# Tuning a nanobody against a Crossiella oxidoreductase

The target is a deazaflavin-dependent oxidoreductase of the nitroreductase family, from Crossiella. The site is mostly loops and strands, with acidic side chains beside a small hydrophobic patch.

Target sequence, possibly a single domain: MTYLSSANAAERTLTLAAGPERPKLTYHTDGDRLVVFAAVGGAPQHPNWFHEVLTHPEVTVELDGETFPAVAAVTTGPERYRIWSTAVRRTPALAEYQVRAGARTIPVITLRRREV

Starting nanobody: QVQLVESGGGPVEAGGSLRLSCAASGRTDDILKMAWFRQAPGKEREFLSVLGRISRRLSIADSVKGRFTMSRDPAKITVYLQMNGLKPEDTAVYYCAARTLASTASYTIVEAYDDWGQGTQVTVSS

Computed backbone of the complex, before any changes:
């Protein structure tokens, strides 16, 4: 019987490796994709890692003790609305972050495992 | 919560094969990993295999490597355990389990899984 550490069970987070950036992010899911938000607690500016994924969408994900390559995509329009609305129902703080962010629309980013 | 239903167990002769299925329903978007375990009479629950839903990583326990494989239906949240070259020692109740987004402290591999099926009996005759 192999033990599993309980350390990551208390947090619904992943580590995103995007160039020099390695933020630890709360995630949601959408089918076979992971979803992360460039919320920064409602800060008025986008985080550096968001700019990294715009330039270099091929990223690495660490999740629940596994590491795998992924492609980041910024959602827009009806897709963004659907994912955001679902996420706010589960994590109401996201709506508060959007209020705090003011004119900055919080990016909603999908991560899909990349075939290599 | 996630509901898990195993099927495909039953009697089989030594050397034979079986394919077990586990269908998931409920909050299936919360699933991180699905796993197979078994429990023989008088023994502790034994880990057999695990498949990451998003990562698609597969791990198989050394005790059954080469004889058992695990796969997923691309269209459904259904996983399979293909068991070949079955031996009387494989006689056990086989369980499907899911590790979900729910936060848990775990000290054993069994405790890492939040939702469990009822199990399906596999009986291998000599």
């Amino acid at each position: 019987m192999t033990y599993l550490s309980s350390a990551n069970a208390a947090e619904r987070t992943l580590t995103l490796a995007a160039g020099p950036e390695r933020p630890k992010l709360t995630y949601h899911t959408d089918g076979d994709r992971l979803v992360v938000f460039a919320a920064v607690g409602g800060a008025p500016q986008h985080p550096n890692w968001f700019h990294e994924v715009l330039t270099h969408p091929e990223v690495t994900v660490e999740l629940d003790g596994e590491t795998f390559p992924a492609v980041a995509a910024v959602t827009t329009g009806p897709e963004r609305y659907r994912i955001w609305s679902t996420a706010v129902r589960r994590t109401p703080a996201l709506a508060e972050y959007q209020v705090r962010a003011g004119a900055r629309t919080i990016p909603v980013i999908t991560l899909r495992r990349r075939e290599v | 919560q996630v509901q898990l239903v195993e099927s495909g167990g039953g009697p089989v002769e030594a050397g034979g094969s079986l394919r077990l299925s586990c269908a998931a329903s409920g909050r299936t978007d919360d699933i991180l990993k699905m796993a197979w375990f078994r429990q023989a009479p008088g023994k502790e629950r034994e880990f057999l295999s695990v498949l990451g839903r998003i990562s698609r990583r597969l791990s198989i326990a050394d005790s059954v490597k080469g004889r058992f494989t695990m796969s997923r239906d691309p269209a459904k949240i259904t996983v399979y355990l293909q068991m070949n070259g079955l031996k009387p020692e494989d006689t056990a109740v086989y369980y499907c389990a899911a590790r979900t987004l729910a936060s848990t402290a775990s000290y054993t591999i069994v405790e890492a899984y939040d939702d469990w099926g009822q199990g399906t009996q596999v009986t291998v005759s000599s």

All structures and effects on binding are computed rather than measured, so they may be mistaken. Numbering is sequential along each chain, without an antibody scheme.

At the start, binder K33 and R99 form salt bridges with target D64, while binder I54 rests on target L34 and F68. Each step mutates the parent, the best binder so far, and its mutations carry forward only if it ranks higher.

## Step 1

Problem: How does S55Y, in CDR2, fare?

Solution: It ranks far lower. Binder S55 hydrogen-bonds to target E66 and fits against E66 and F68. The mutant cannot be placed reliably, perhaps because an aromatic ring is too bulky for that space.

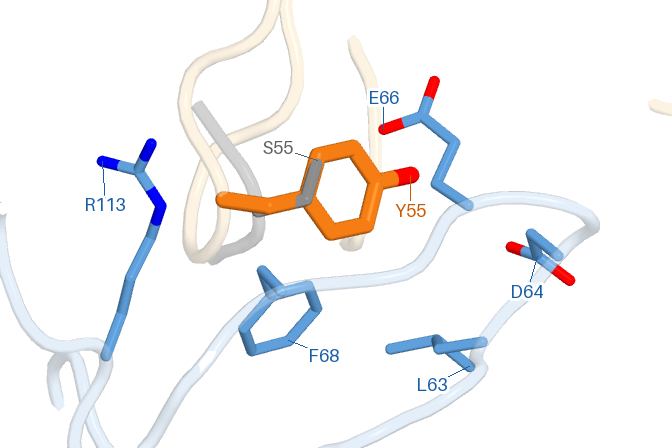
S55Y near target E66 and F68, with the old side chain gray, the new one orange and target residues blue. Only one of the repeated predictions is pictured each time, with dashes for its possible hydrogen bonds; the discussion ignores those that don't recur across predictions.

## Step 2

Problem: What comes of D29S in CDR1 with R99T, L101M and S106G in CDR3?

Solution: The design ranks far lower, with no dependable pose. In the parent, D29 makes a backbone hydrogen bond to target T29, R99 pairs with target D64, L101 lies against target R12 and Y27, and S106 grazes target L4. Losing R99's charge is a plausible cause, but no mutation is isolated.

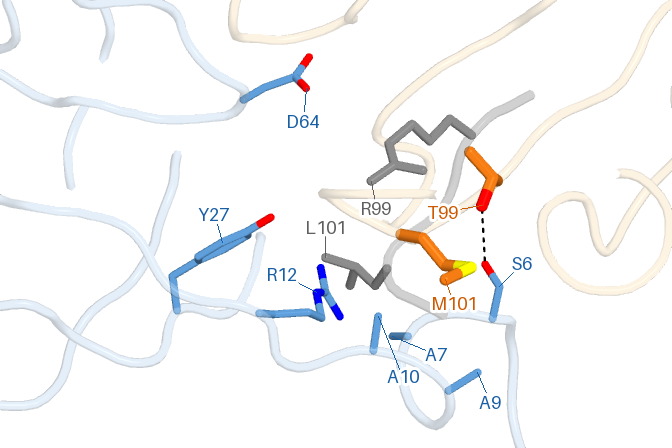
L101M and R99T near target R12, Y27 and D64.

## Step 3

Problem: What does L101F, in CDR3, do?

Solution: It ranks higher and becomes the parent. Leucine contacts target R12 and Y27, whereas phenylalanine rests on R12 alone. A flat ring may suit arginine's flat guanidinium group, though the contacts do not clearly explain the gain.

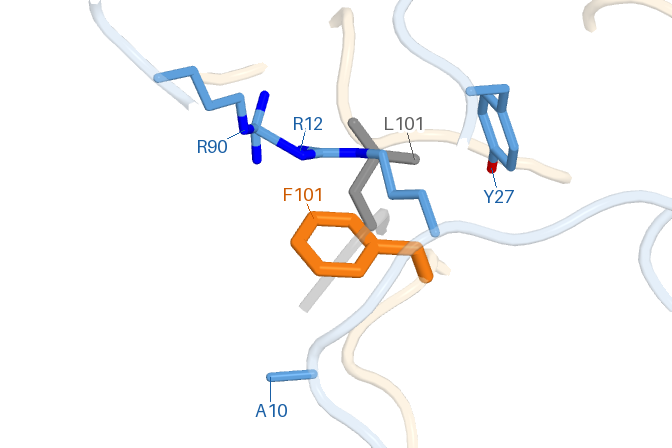
L101F near target A10, R12 and Y27.

## Step 4

Problem: How do G52S in CDR2 and S103T in CDR3 compare with the parent?

Solution: The pair ranks higher, and both carry forward. Glycine only brushes target E66, but serine's hydroxyl hydrogen-bonds to it. Binder K33 gains a salt bridge to that glutamate, although K33 and S55 stop packing against it. Position 103, previously free, grazes target S5, N8, A9 and A10. Better polar pairing may explain the result, but neither mutation is tested alone.

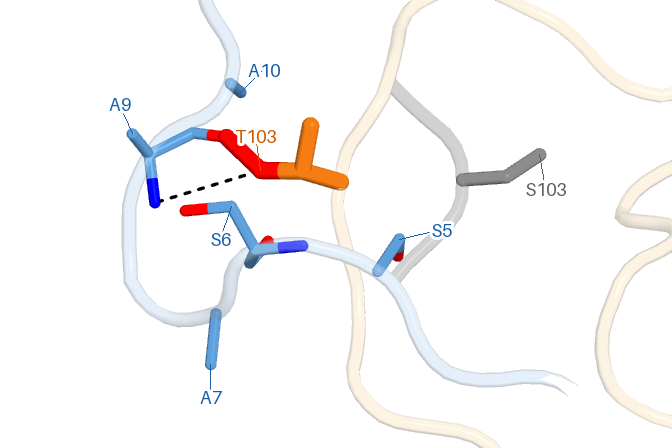
S103T near target S5, A9 and A10, with the old binder laid onto the new pose.

## Step 5

Problem: What happens when CDR3 takes R99I, A105L, Y107D and I109L?

Solution: This variant ranks far lower. Binder position 99 loses its salt bridge to target D64, 107 leaves target T2 and 109 no longer brushes target Y3, while L105 newly reaches target N8. The pose shifts, and despite some new bonds elsewhere, binder L32 and K33 also lose contacts with target D64. Disruption around that aspartate probably contributes.

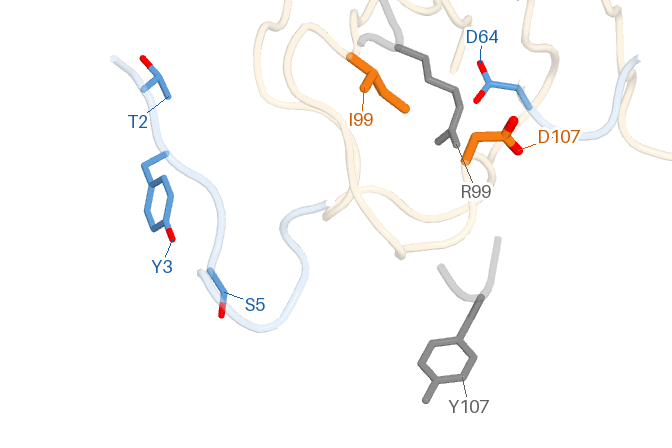
R99I and Y107D with target T2, Y3 and D64.

## Step 6

Problem: Where do S52T and R57K, both in CDR2, rank?

Solution: They rank far lower. Binder T52 keeps the hydrogen bond to target E66 and now presses against it. K57 still touches that glutamate but lacks arginine's bond to the backbone of target T67, and binder K33 loses its bond to the backbone of target D64. Even conservative swaps seem able to upset this polar network.

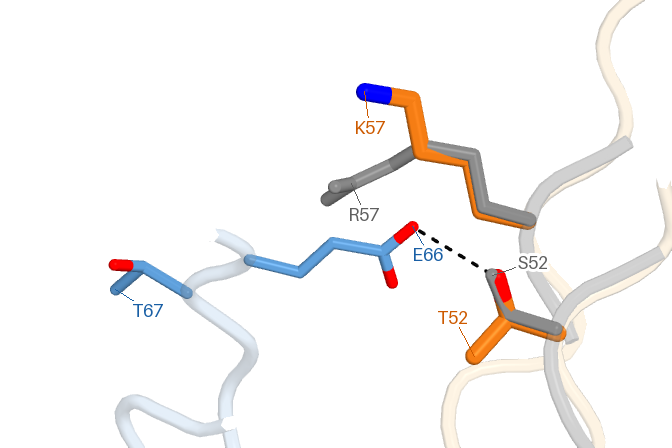
R57K and S52T beside target E66 and T67.

## Step 7

Problem: What does the reversal F101L do in this parent?

Solution: The rank is about the same. Phenylalanine here lies against target A10 and R12, while leucine only skims target E11. The contacts do not explain the tie, and the ring's earlier advantage may depend on its surroundings. F101 stays.

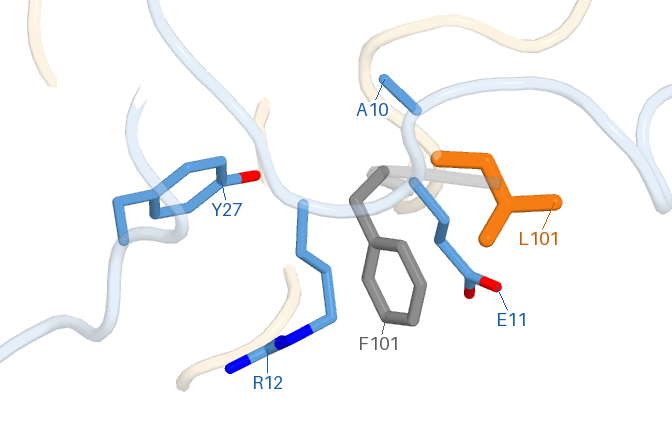
F101L near target A10, E11 and R12.

## Step 8

Problem: What if I54V, in CDR2, accompanies F101L?

Solution: The combination ranks lower. Valine keeps isoleucine's contacts with target L34 and F68 but misses target D32, and L101 has no lasting partner. Since F101L alone is neutral, the shorter side chain at 54 is the likelier cause.

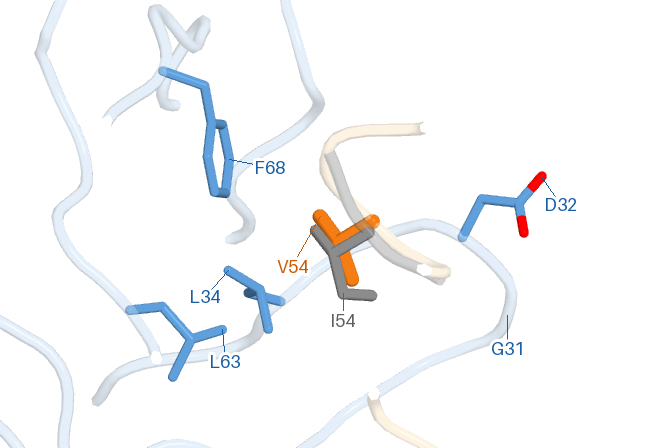
I54V near target D32, L34 and F68.

## Step 9

Problem: How does T108L, in CDR3, fare?

Solution: It ranks about level and is not kept. Neither side chain steadily touches the target. The pose shifts, bringing binder A102 and T103 to target D64 while F101 leaves target R12, changes that may cancel out.

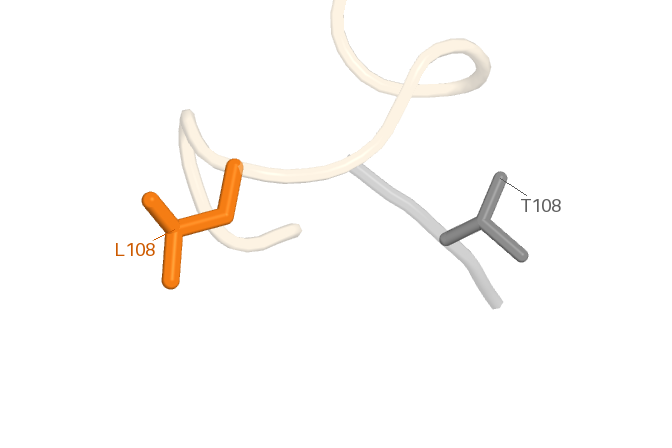
T108L, with the old binder laid onto the new pose and no target residue near enough to draw.

## Step 10

Problem: What follows from A102P and V110P in CDR3?

Solution: The design ranks higher and becomes the parent. Where alanine has no stable contact, P102 nestles against target R12, L63 and D64. Position 110 stays off the interface. In the shifted pose, binder D30 and T100 engage target R12, and binder R27 leans on target R90. Proline offers a nonpolar ring and restricts the backbone, so either mutation could help by shaping the loop.

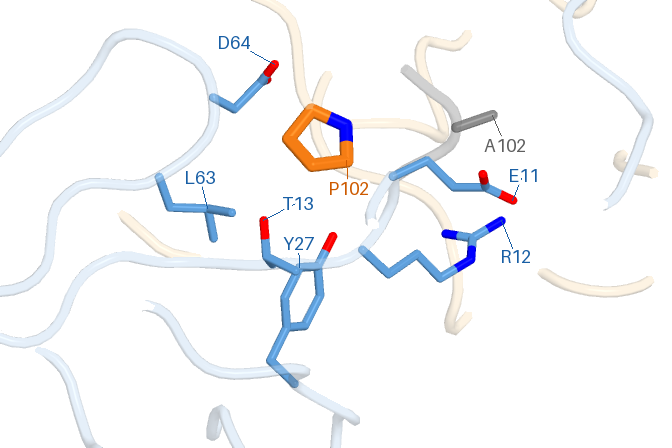
A102P near target R12, L63 and D64, with the old binder laid onto the new pose.

## Step 11

Problem: How does D29G in CDR1 do alongside T104R, E111S and A112T in CDR3?

Solution: Together they rank higher, and all are kept. G29 retains the backbone bond to target T29 but gives up a salt bridge to target R90. R104 grazes target G65, position 111 stops brushing target M1 and Y3, and 112 remains free. Elsewhere some packing is lost, but binder T100 gains a hydrogen bond to target R12, and T103 pairs backbones with target G65. The benefit may therefore be indirect, through a better seated CDR3.

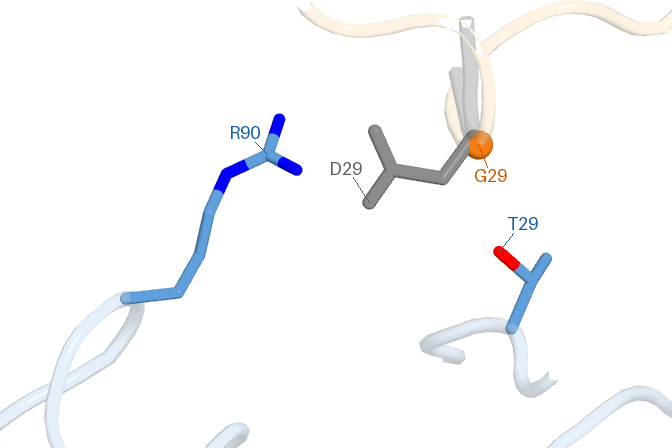
D29G near target T29 and R90.

## Step 12

Problem: What is the effect of F101R with P102T in CDR3?

Solution: The result ranks lower. R101 keeps target A10 but leaves target R12, possibly through like-charge repulsion. T102 still touches target D64 but trades packing on target R12 and L63 for a bond to the backbone of target E11. The hydrogen bonds gained in step 11 also disappear.

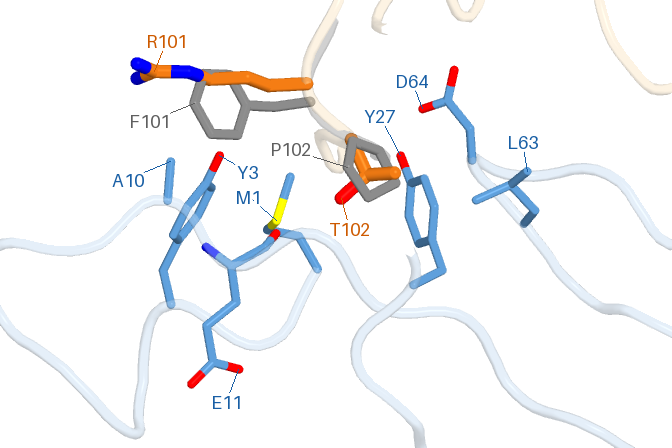
P102T and F101R near target A10, E11, L63 and D64.

## Step 13

Problem: How do L32Y in CDR1 and R99K in CDR3 fare?

Solution: They rank far lower. Y32 touches target D64 but loses leucine's contact with target L63, while K99 preserves the salt bridge to target D64. Other contacts rearrange, with binder R56 losing its bridge to target D32 and T100 a bond to target R12. A positive charge at 99 is not enough to protect this pair.

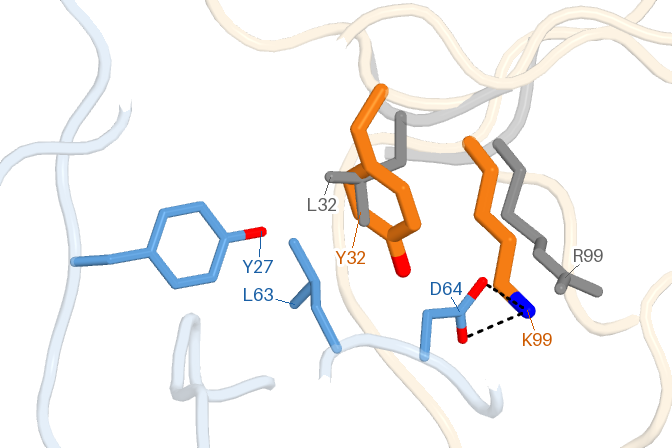
L32Y and R99K near target Y27, L63 and D64.

## Step 14

Problem: What do the CDR3 reversals F101L and R104T do together?

Solution: The rank hardly moves, so the parent stays. L101 holds target R12 but not A10, and T104 brushes target G65 just as arginine does. Binder T100 loses a bond to target R12 while R57 regains target E66. Neither the ring at 101 nor the charge at 104 appears essential.

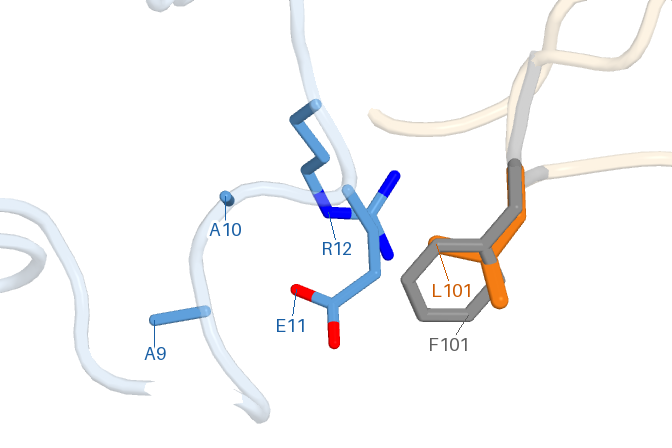
F101L near target A9, A10, E11 and R12.

## Step 15

Problem: Where does L32V in CDR1 with R99A in CDR3 land?

Solution: It ranks far lower, and no trustworthy pose emerges. Alanine cannot replace the salt bridge from R99 to target D64, and valine has less reach than L32 toward target L63 and D64. Either loss could unseat the binder.

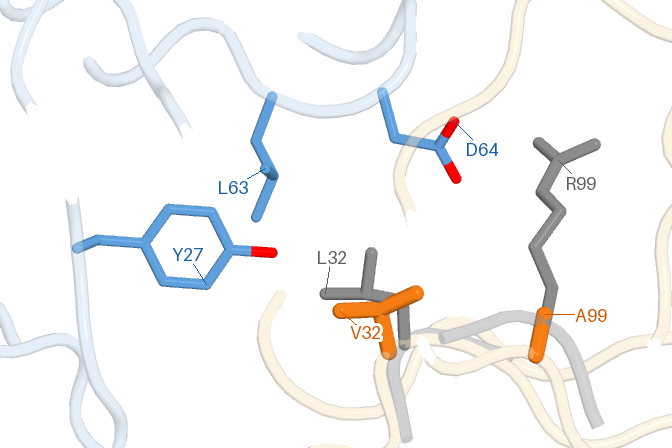
L32V and R99A with target Y27, L63 and D64.

## Step 16

Problem: What happens with L32I and K33R in CDR1?

Solution: The pair ranks lower. R33 reproduces lysine's bonds to target D64 and E66, but I32 loses target L63, and binder T103 loses its backbone pairing with target G65. New contacts, including a bridge from binder R57 to target E66, do not compensate, suggesting that shape matters here as well as charge.

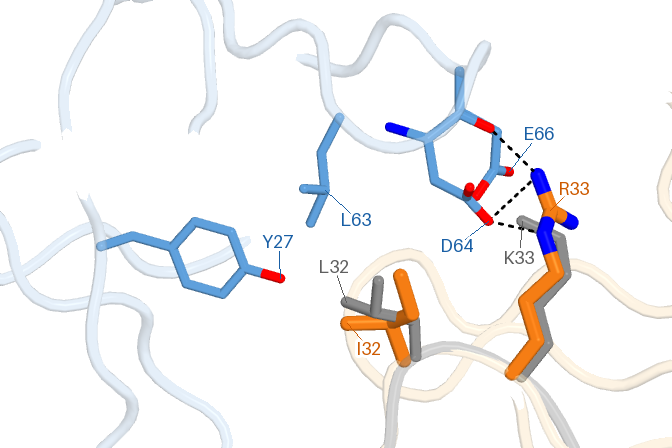
K33R and L32I near target L63, D64 and E66.

## What this target wants

The best design comes from step 11 and ranks far higher than the start. It carries D29G, G52S, L101F, A102P, S103T, T104R, V110P, E111S and A112T.

Final sequence: QVQLVESGGGPVEAGGSLRLSCAASGRTGDILKMAWFRQAPGKEREFLSVLSRISRRLSIADSVKGRFTMSRDPAKITVYLQMNGLKPEDTAVYYCAARTFPTRASYTIPSTYDDWGQGTQVTVSS

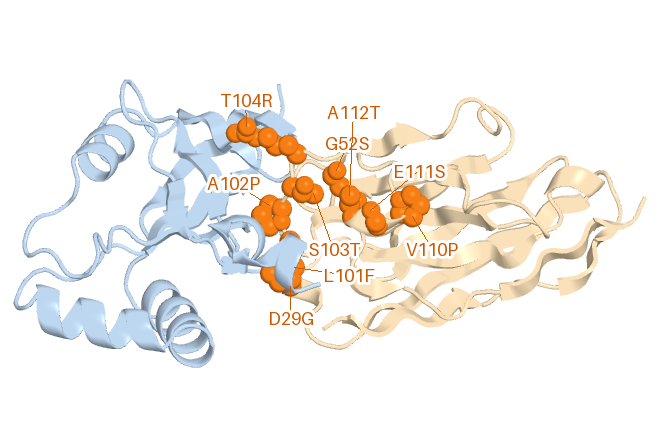
The final complex, with the target pale blue, the binder pale orange and side chains that differ from the start as orange spheres.

The predictions favor positive side chains facing the target's acids: binder K33 and R99 at target D64, K33 also at target E66, and R56 and framework R72 at target D32. Small hydroxyl side chains at binder 52 and 55 suit target E66, while R57 reaches the backbone of target T67.

They also favor closely fitted nonpolar groups: binder L32 on target L63, I54 on target L34 and F68, and P102 against target R12, L63 and D64, with T100 and T103 hydrogen-bonding on either side. Binder position 101 accepts phenylalanine or leucine.

The predictions argue against a bulky ring at binder 55, a shorter side chain at 54, and the pairs S52T with R57K and F101R with P102T. Every variant that alters L32 or R99 ranks lower, so both are best retained, although neither is ever mutated alone.